# Side-chain swaps in a nanobody against a winged helix-turn-helix regulator

The target was a winged helix-turn-helix transcriptional regulator from Gemmatimonadota.

Target sequence: MSGVPVESESPHVKETARMLRCLGHPVRLCILDLLERRGELTVGEIHDALDLEQAAASQHLNLMRDRGILARRKEGVNAYYRIGDDRALKVLACIRSGQP

Starting nanobody, numbered sequentially along the chain: QVQLQESGGGLVQAGSSLRLACAATGSIEDVDAVGWYRQAPGKQRGMVAIIYFLGFIIYADSVKGRFTISRDNAKNTVYLQMNSLKPEDTATYYCHAGIFAGRRPRRGTYHYWGQGTQVTVSS

Backbone model:
């Protein structure tokens, strides 16, 4: 019998791997958890909640937005972040189900 | 309302260990993080360690490798294991529980504090 073809890479697998690499950071997982539980938050609310410098929080949020994991909307002078990728919610649910 | 009760403080010699406990009661389902803060005389209250709802942990640089925060969800208790204690660790240690701002429902941040427990480390 002939061998089974081996798939090396696909655009979907590469995109998913990039998203998972972004989520492979404790702070970014905490940001996901807060946003899922609390709804949308500003940079100020996130950096206060996580005891981060504002610049550090902005860097995490910008990376997560650039990857499509978060979405941002403006309302007046404030920018609000929310979860914008259902795959991130599935990752979060998996992490939560593994807790003791 | 969330009530926090600290225990485990005391007077010890440098190099010793202590374990603090913070038992939480009340409306604890919404708590986002539980942590330990400390305040030495004449100084501002500073973060020592925080454990978040998902179990991720942040430590102050001055305690990394010496202190360990942990959680027992069955007892609604958070612990701070303090090893290799130094005189500069002398402070009143406070348990803190945070319910952070949100839009589901809309609310501000709430902070709950215990009464504190004294840790004194003699040289």

All structures and binding outcomes described here were computed, and none was measured by experiment.

## F53R

The first swap put arginine in place of the binder's F53, a CDR2 residue that lay against target R37 and made a backbone hydrogen bond to Q99. The modelled interface improved greatly, and the variant became the baseline, the design on which further swaps were made.

R53 kept these contacts and formed a salt bridge with target D33, despite the nearby positive charges of R37 and R96. The pose also shifted, bringing the binder's framework Y37 to target D51 and its F100 onto target R38 and L41. The gain may have owed as much to this repositioning as to arginine itself.

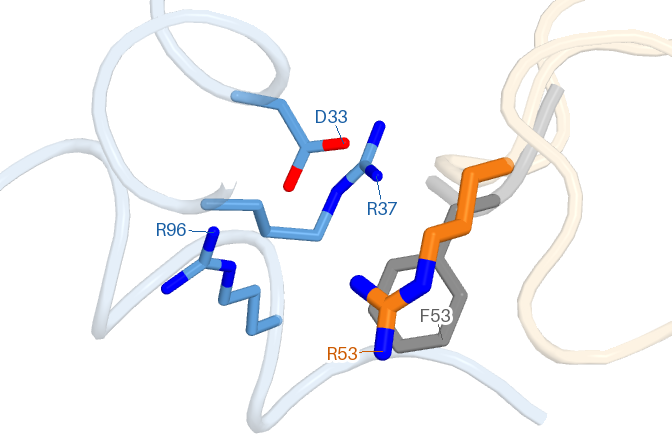
F53R, with the old side chain in gray, the new one in orange, and target D33, R37 and R96 in blue. Each close-up shows one of several predicted models, with close polar atoms joined by dashes; the discussion ignores those that don't recur across predictions.

## F100R

In CDR3, binder F100 rested on target R38, L41 and E45 before its swap to arginine. The variant ranked far lower and was discarded.

R100 reached the same residues and added a salt bridge with E45 and a backbone hydrogen bond to R38, but binder R107 lost its own bridge to E45. The two binder arginines may have competed for that carboxylate, and a charged side chain probably suited L41 less well than a nonpolar one.

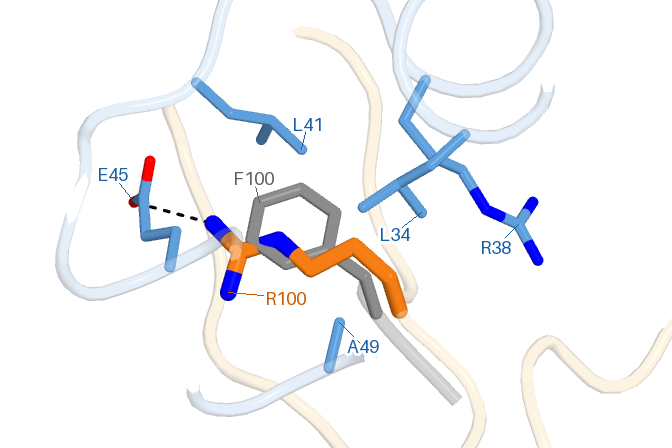
F100R among target L34, R38, L41, E45 and A49.

## D30S and G55L

This variant changed binder D30 in CDR1, which made a backbone hydrogen bond to target R38, and binder G55 in CDR2, which only grazed Q99. The pair was predicted to be strongly deleterious, so the baseline stood.

No reliable pose emerged, leaving no contacts to interpret. Leucine may have distorted a turn that needed glycine's flexibility, but neither swap was tested alone.

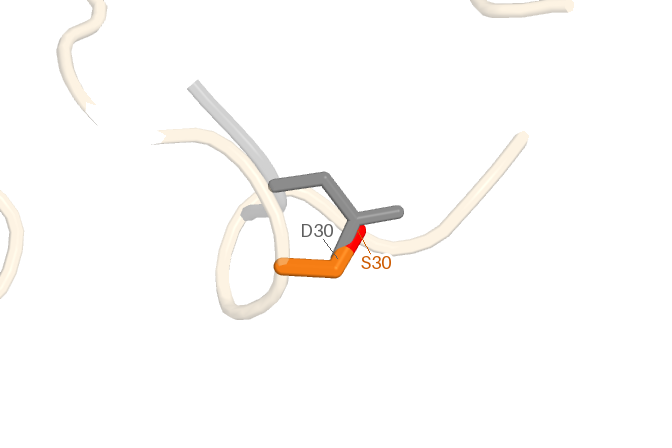
D30S, with no target residue near enough to be drawn.

## V31A and L54F

Alanine replaced binder V31, which had no consistent target contact, and phenylalanine replaced binder L54, which nestled against target L29, D33 and L92 and made a backbone hydrogen bond to Q99. The variant was inferior by the score and was not kept.

F54 extended the packing to target I95 but lost the bond to Q99, while A31 remained unengaged. The ring may have been too bulky for the site, or shortening V31 may have loosened CDR1.

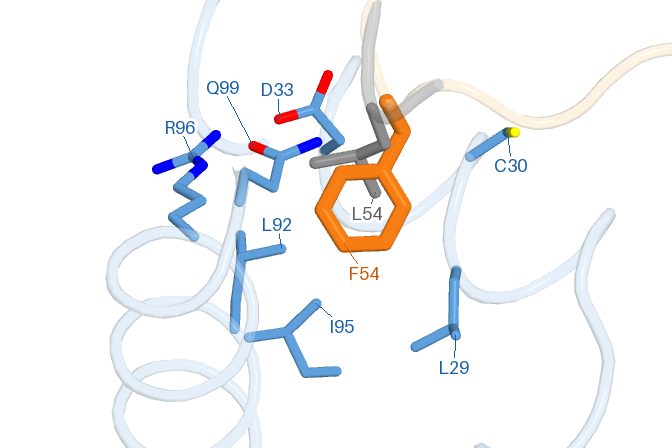
L54F with target L29, C30, D33, L92, I95, R96 and Q99.

## A33R

Binder A33 in CDR1, which only brushed target A49, was swapped for arginine. This was predicted to improve binding, and R33 joined R53 in the baseline.

The longer side chain lay along target A49, L50 and D51 and hydrogen-bonded to the backbone of D48 and A49. These residues lie at the end of a helix, where exposed carbonyls and nearby acids plausibly favor a positively charged donor. Elsewhere, binder F100 gained a backbone hydrogen bond to target R38 as binder D30 lost one.

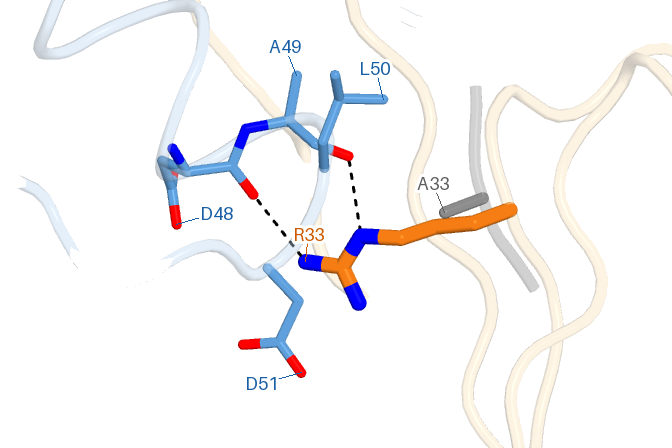
A33R beside target D48, A49, L50 and D51.

## R53Y and R104G

Two binder arginines were swapped together. In this baseline, R53 touched target R37 and made its backbone hydrogen bond to Q99, but no longer bridged to D33. R104, in CDR3, paired with target E75 and leaned on Y80, close to the like charge of R73. The variant ranked higher, and both swaps were carried forward.

Y53 retained only the packing against R37, G104 made no consistent contact, and binder D32 regained an earlier contact with target L34. Relief of repulsion near the target's arginines is a plausible reason, although the benefit could not be assigned to either swap.

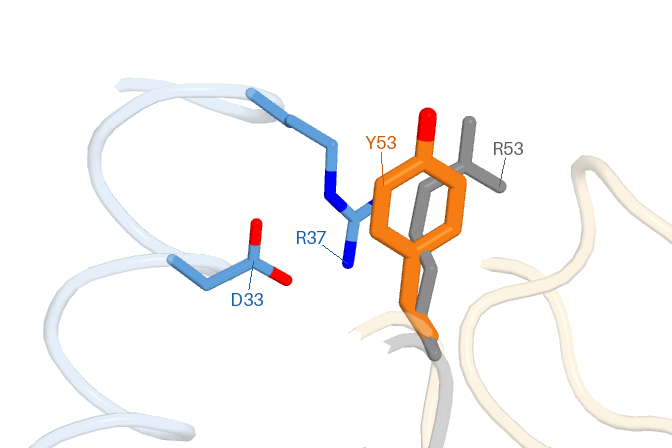
R53Y next to target D33 and R37.

## R107I

Isoleucine took the place of binder R107, a CDR3 residue that formed a salt bridge with target E45 and a hydrogen bond to the backbone of E40. The modelled interface deteriorated sharply, and R107 was retained.

I107 made only glancing contact with E45, and binder D32 slipped off target L34. A hydrocarbon side chain supplies neither charge nor hydrogen-bond donors, which probably explains the loss at this acidic patch.

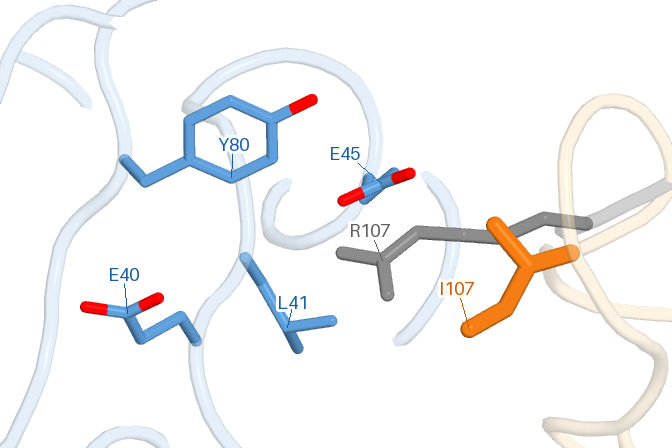
R107I with target E40, L41, E45 and Y80.

## D32G and Y52D

Binder D32 in CDR1 touched target L34 and formed salt bridges with R37 and R38. Binder Y52 in CDR2 covered target C30 and L50 and hydrogen-bonded to the L50 backbone. Swapping them for glycine and aspartate, respectively, was predicted to impair binding severely, and the baseline was unchanged.

The nanobody could not be placed on the target with confidence. Removing both a charge partner and an aromatic surface probably cost too much, though their shares could not be separated here.

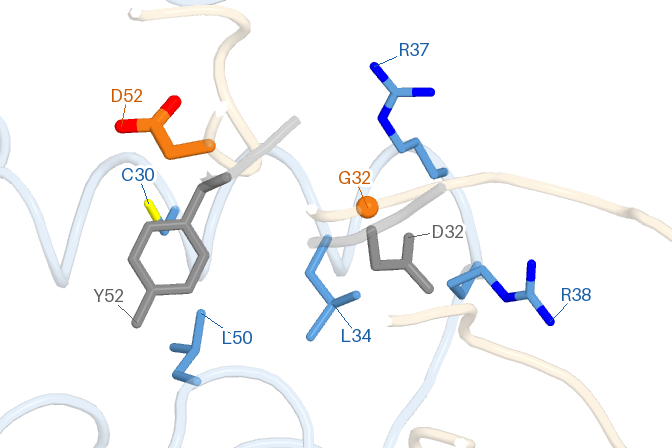
D32G and Y52D with target C30, L34, R37, R38 and L50.

## D32N

Binder D32, the partner of target L34, R37 and R38, was next swapped alone for asparagine. The variant was far inferior by the score and was set aside.

N32 hydrogen-bonded to R37, but the salt bridges and the L34 contact were gone, and a restored backbone bond between binder D30 and target R38 did not compensate. Because asparagine is nearly the same size as aspartate, the result pointed to the negative charge as the important property.

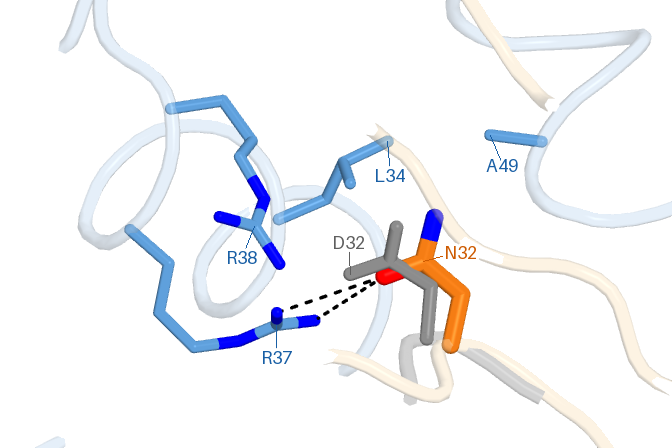
D32N facing target L34, R37, R38 and A49.

## R33Y and Y53F

Tyrosine replaced binder R33, which engaged the target from D48 to D51, and phenylalanine replaced binder Y53, which lay against target R37. The combination was predicted to be deleterious and was not adopted.

Y33 touched only A49, without arginine's hydrogen bonds. F53 stayed on R37 and gained a backbone hydrogen bond to target D33. The pose moved, giving binder residues 29 to 31 backbone hydrogen bonds to R37, while binder I50 left target D51 and binder Y52 lost its bond to target L50. A weaker hold on the helix end seemed the likeliest cause.

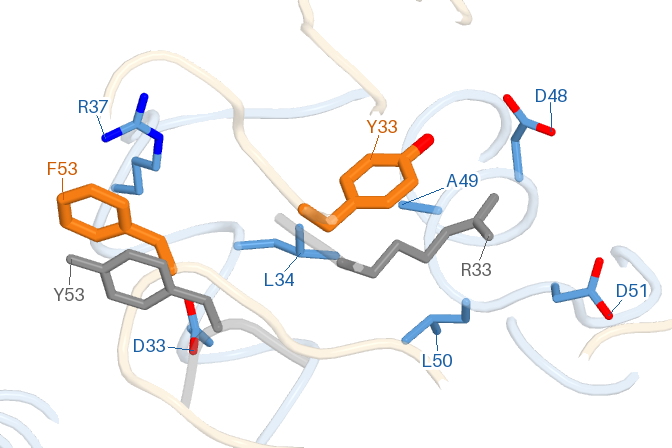
R33Y and Y53F with target D33, L34, R37, D48, A49, L50 and D51.

## R33I and F100E

Here binder R33, hydrogen-bonded to the backbone of target D48 and A49, became isoleucine, and binder F100, seated on target R38, L41 and E45, became glutamate. The variant ranked lower, leaving the baseline in place.

I33 touched only target L50. E100 formed a salt bridge with R38 but left L41 and E45, and binder R107 lost its bonds to target E40 and E45. Either swap could have been responsible, and the new ion pair apparently did not repay the lost interactions.

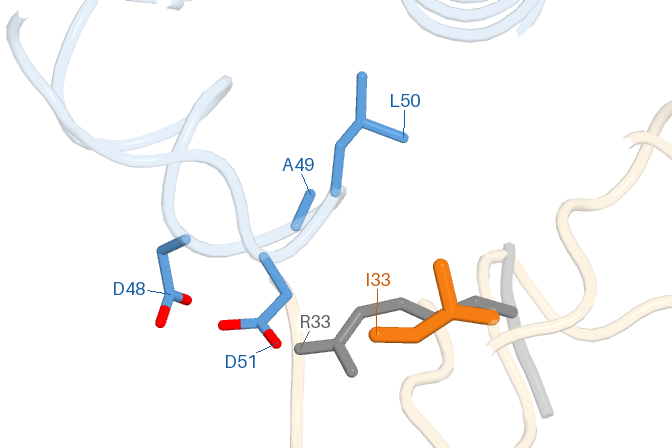
R33I alongside target D48, A49, L50 and D51.

## L54I and F100M

Isoleucine was placed at binder L54, which contacted target L29, D33, L92 and Q99, and methionine at binder F100, which contacted target R38, L41 and E45. Together they were predicted to be neutral, and neither was carried forward.

I54 traded L92 for target C30 and kept the backbone hydrogen bond to Q99, while M100 reproduced the contacts of phenylalanine. This suggested that position 100 needed nonpolar bulk more than an aromatic ring.

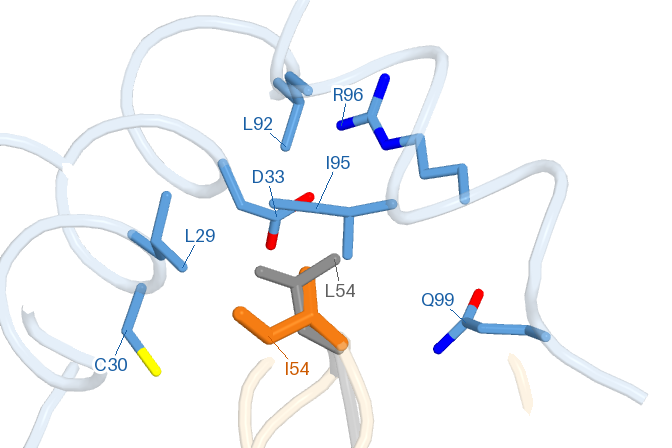
L54I from the double swap, with target L29, C30, D33, L92, I95, R96 and Q99.

## D32S

Serine was substituted for binder D32, which sat against target L34 and paired with R37 and R38. The modelled interface deteriorated greatly, so aspartate stayed.

S32 merely skimmed target L34, R37 and A49. As with asparagine, an uncharged polar group seemed unable to stand in for a carboxylate beside two arginines.

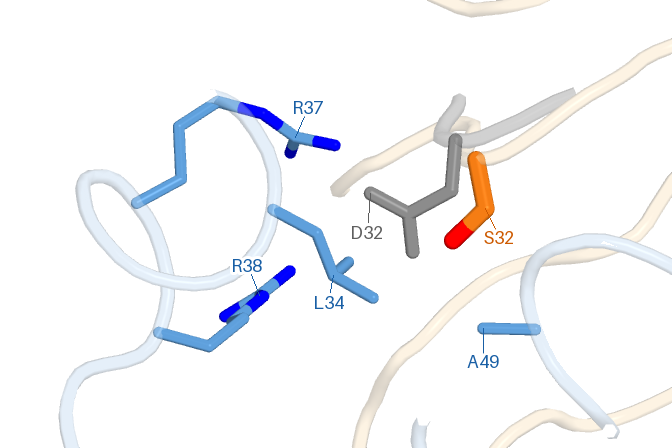
D32S near target L34, R37, R38 and A49.

## L54I

Binder L54, packed against target L29, D33 and L92, was then swapped for isoleucine on its own. The variant ranked about level with the baseline, which kept leucine.

I54 again exchanged L92 for C30 and preserved the bond to target Q99, and binder D30 gained a backbone hydrogen bond to target R38. The site appeared to accept either aliphatic isomer, which also implied that F100M had been roughly neutral.

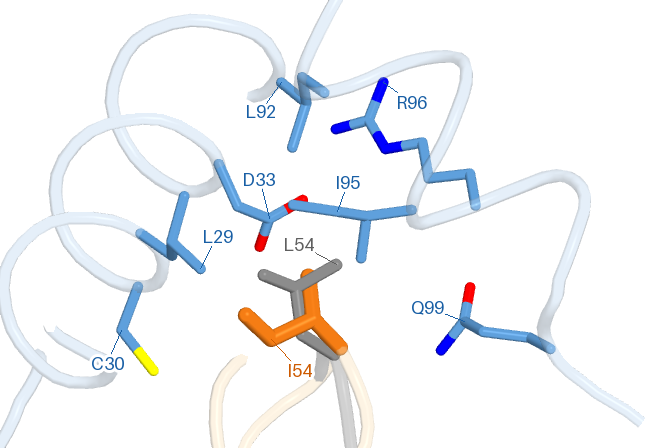
L54I as a single swap, with target L29, C30, D33, L92, I95, R96 and Q99.

## Y53Q

Glutamine replaced binder Y53, whose ring rested on target R37. The swap was predicted to leave binding essentially unchanged and was not retained.

Q53 also lay against R37, and the backbone bond between binder D30 and target R38 reappeared. A ring was apparently unnecessary for this contact.

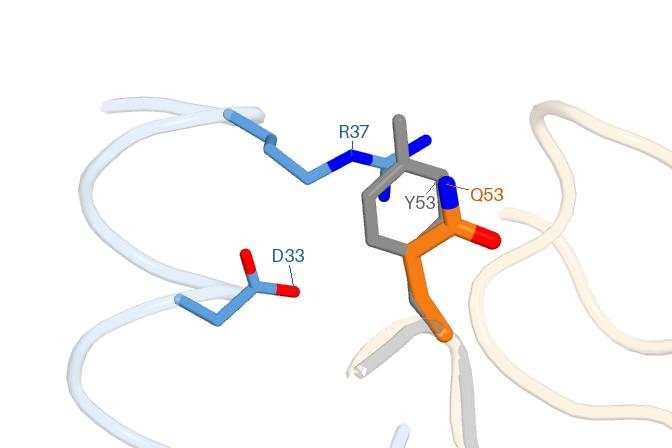
Y53Q beside target D33 and R37.

## Y53F

This swap removed the hydroxyl from binder Y53, the neighbor of target R37, restoring the starting residue. The variant was about equal by the score, and tyrosine remained.

F53 kept the R37 contact, and binder D30 again bonded to target R38. The result implicated R33Y in the earlier decline of R33Y with Y53F. It also suggested that the large gain from F53R depended on context, since phenylalanine served well once R33 and G104 were present. The contacts did not fully explain that difference.

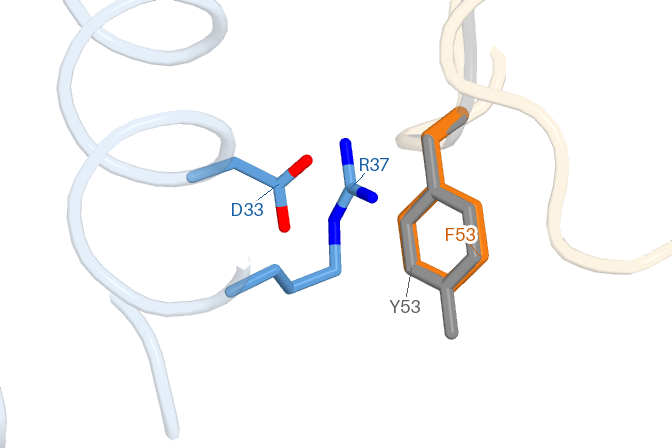
Y53F with target D33 and R37.

## The final design: A33R, F53Y and R104G

The best design overall was the baseline established by R53Y and R104G. It ranked far higher than the starting nanobody, and its interface was predicted with confidence.

Final sequence: QVQLQESGGGLVQAGSSLRLACAATGSIEDVDRVGWYRQAPGKQRGMVAIIYYLGFIIYADSVKGRFTISRDNAKNTVYLQMNSLKPEDTATYYCHAGIFAGRGPRRGTYHYWGQGTQVTVSS

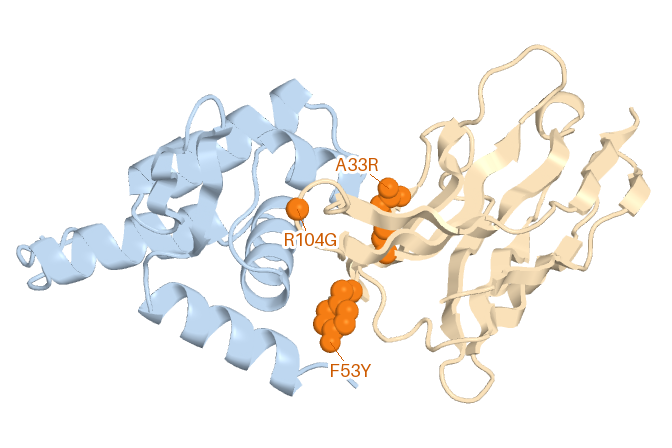
The whole final complex, with the target in pale blue, the binder in pale orange, and the side chains changed by A33R, F53Y and R104G as orange spheres.

The predictions favored a binder with well-placed charges: aspartate at 32 for target R37 and R38, arginine at 107 for target E45 and the E40 backbone, and arginine at 33 for the target's helix end around D48 and A49.

They also favored nonpolar packing, with leucine or isoleucine at binder position 54 near target L29, and phenylalanine or methionine at 100 over target L41. Position 53 accepted tyrosine, phenylalanine or glutamine against target R37. Binder Y52 and F56 covered the surface around target C30, binder Y37 and I50 met target D51, and binder T109 and H111 met target A49 and D48, although none of these was varied alone.

The predictions argued against neutralizing binder D32, replacing R33 or R107 with hydrophobic or aromatic residues, and putting arginine at 100. Evidence from paired swaps, which is less certain, also disfavored glutamate at 100, aspartate at 52, extra bulk at 54 or 55, and keeping arginines at both 53 and 104 near the target's own. A new salt bridge was not predicted to help when it came at the expense of an existing one.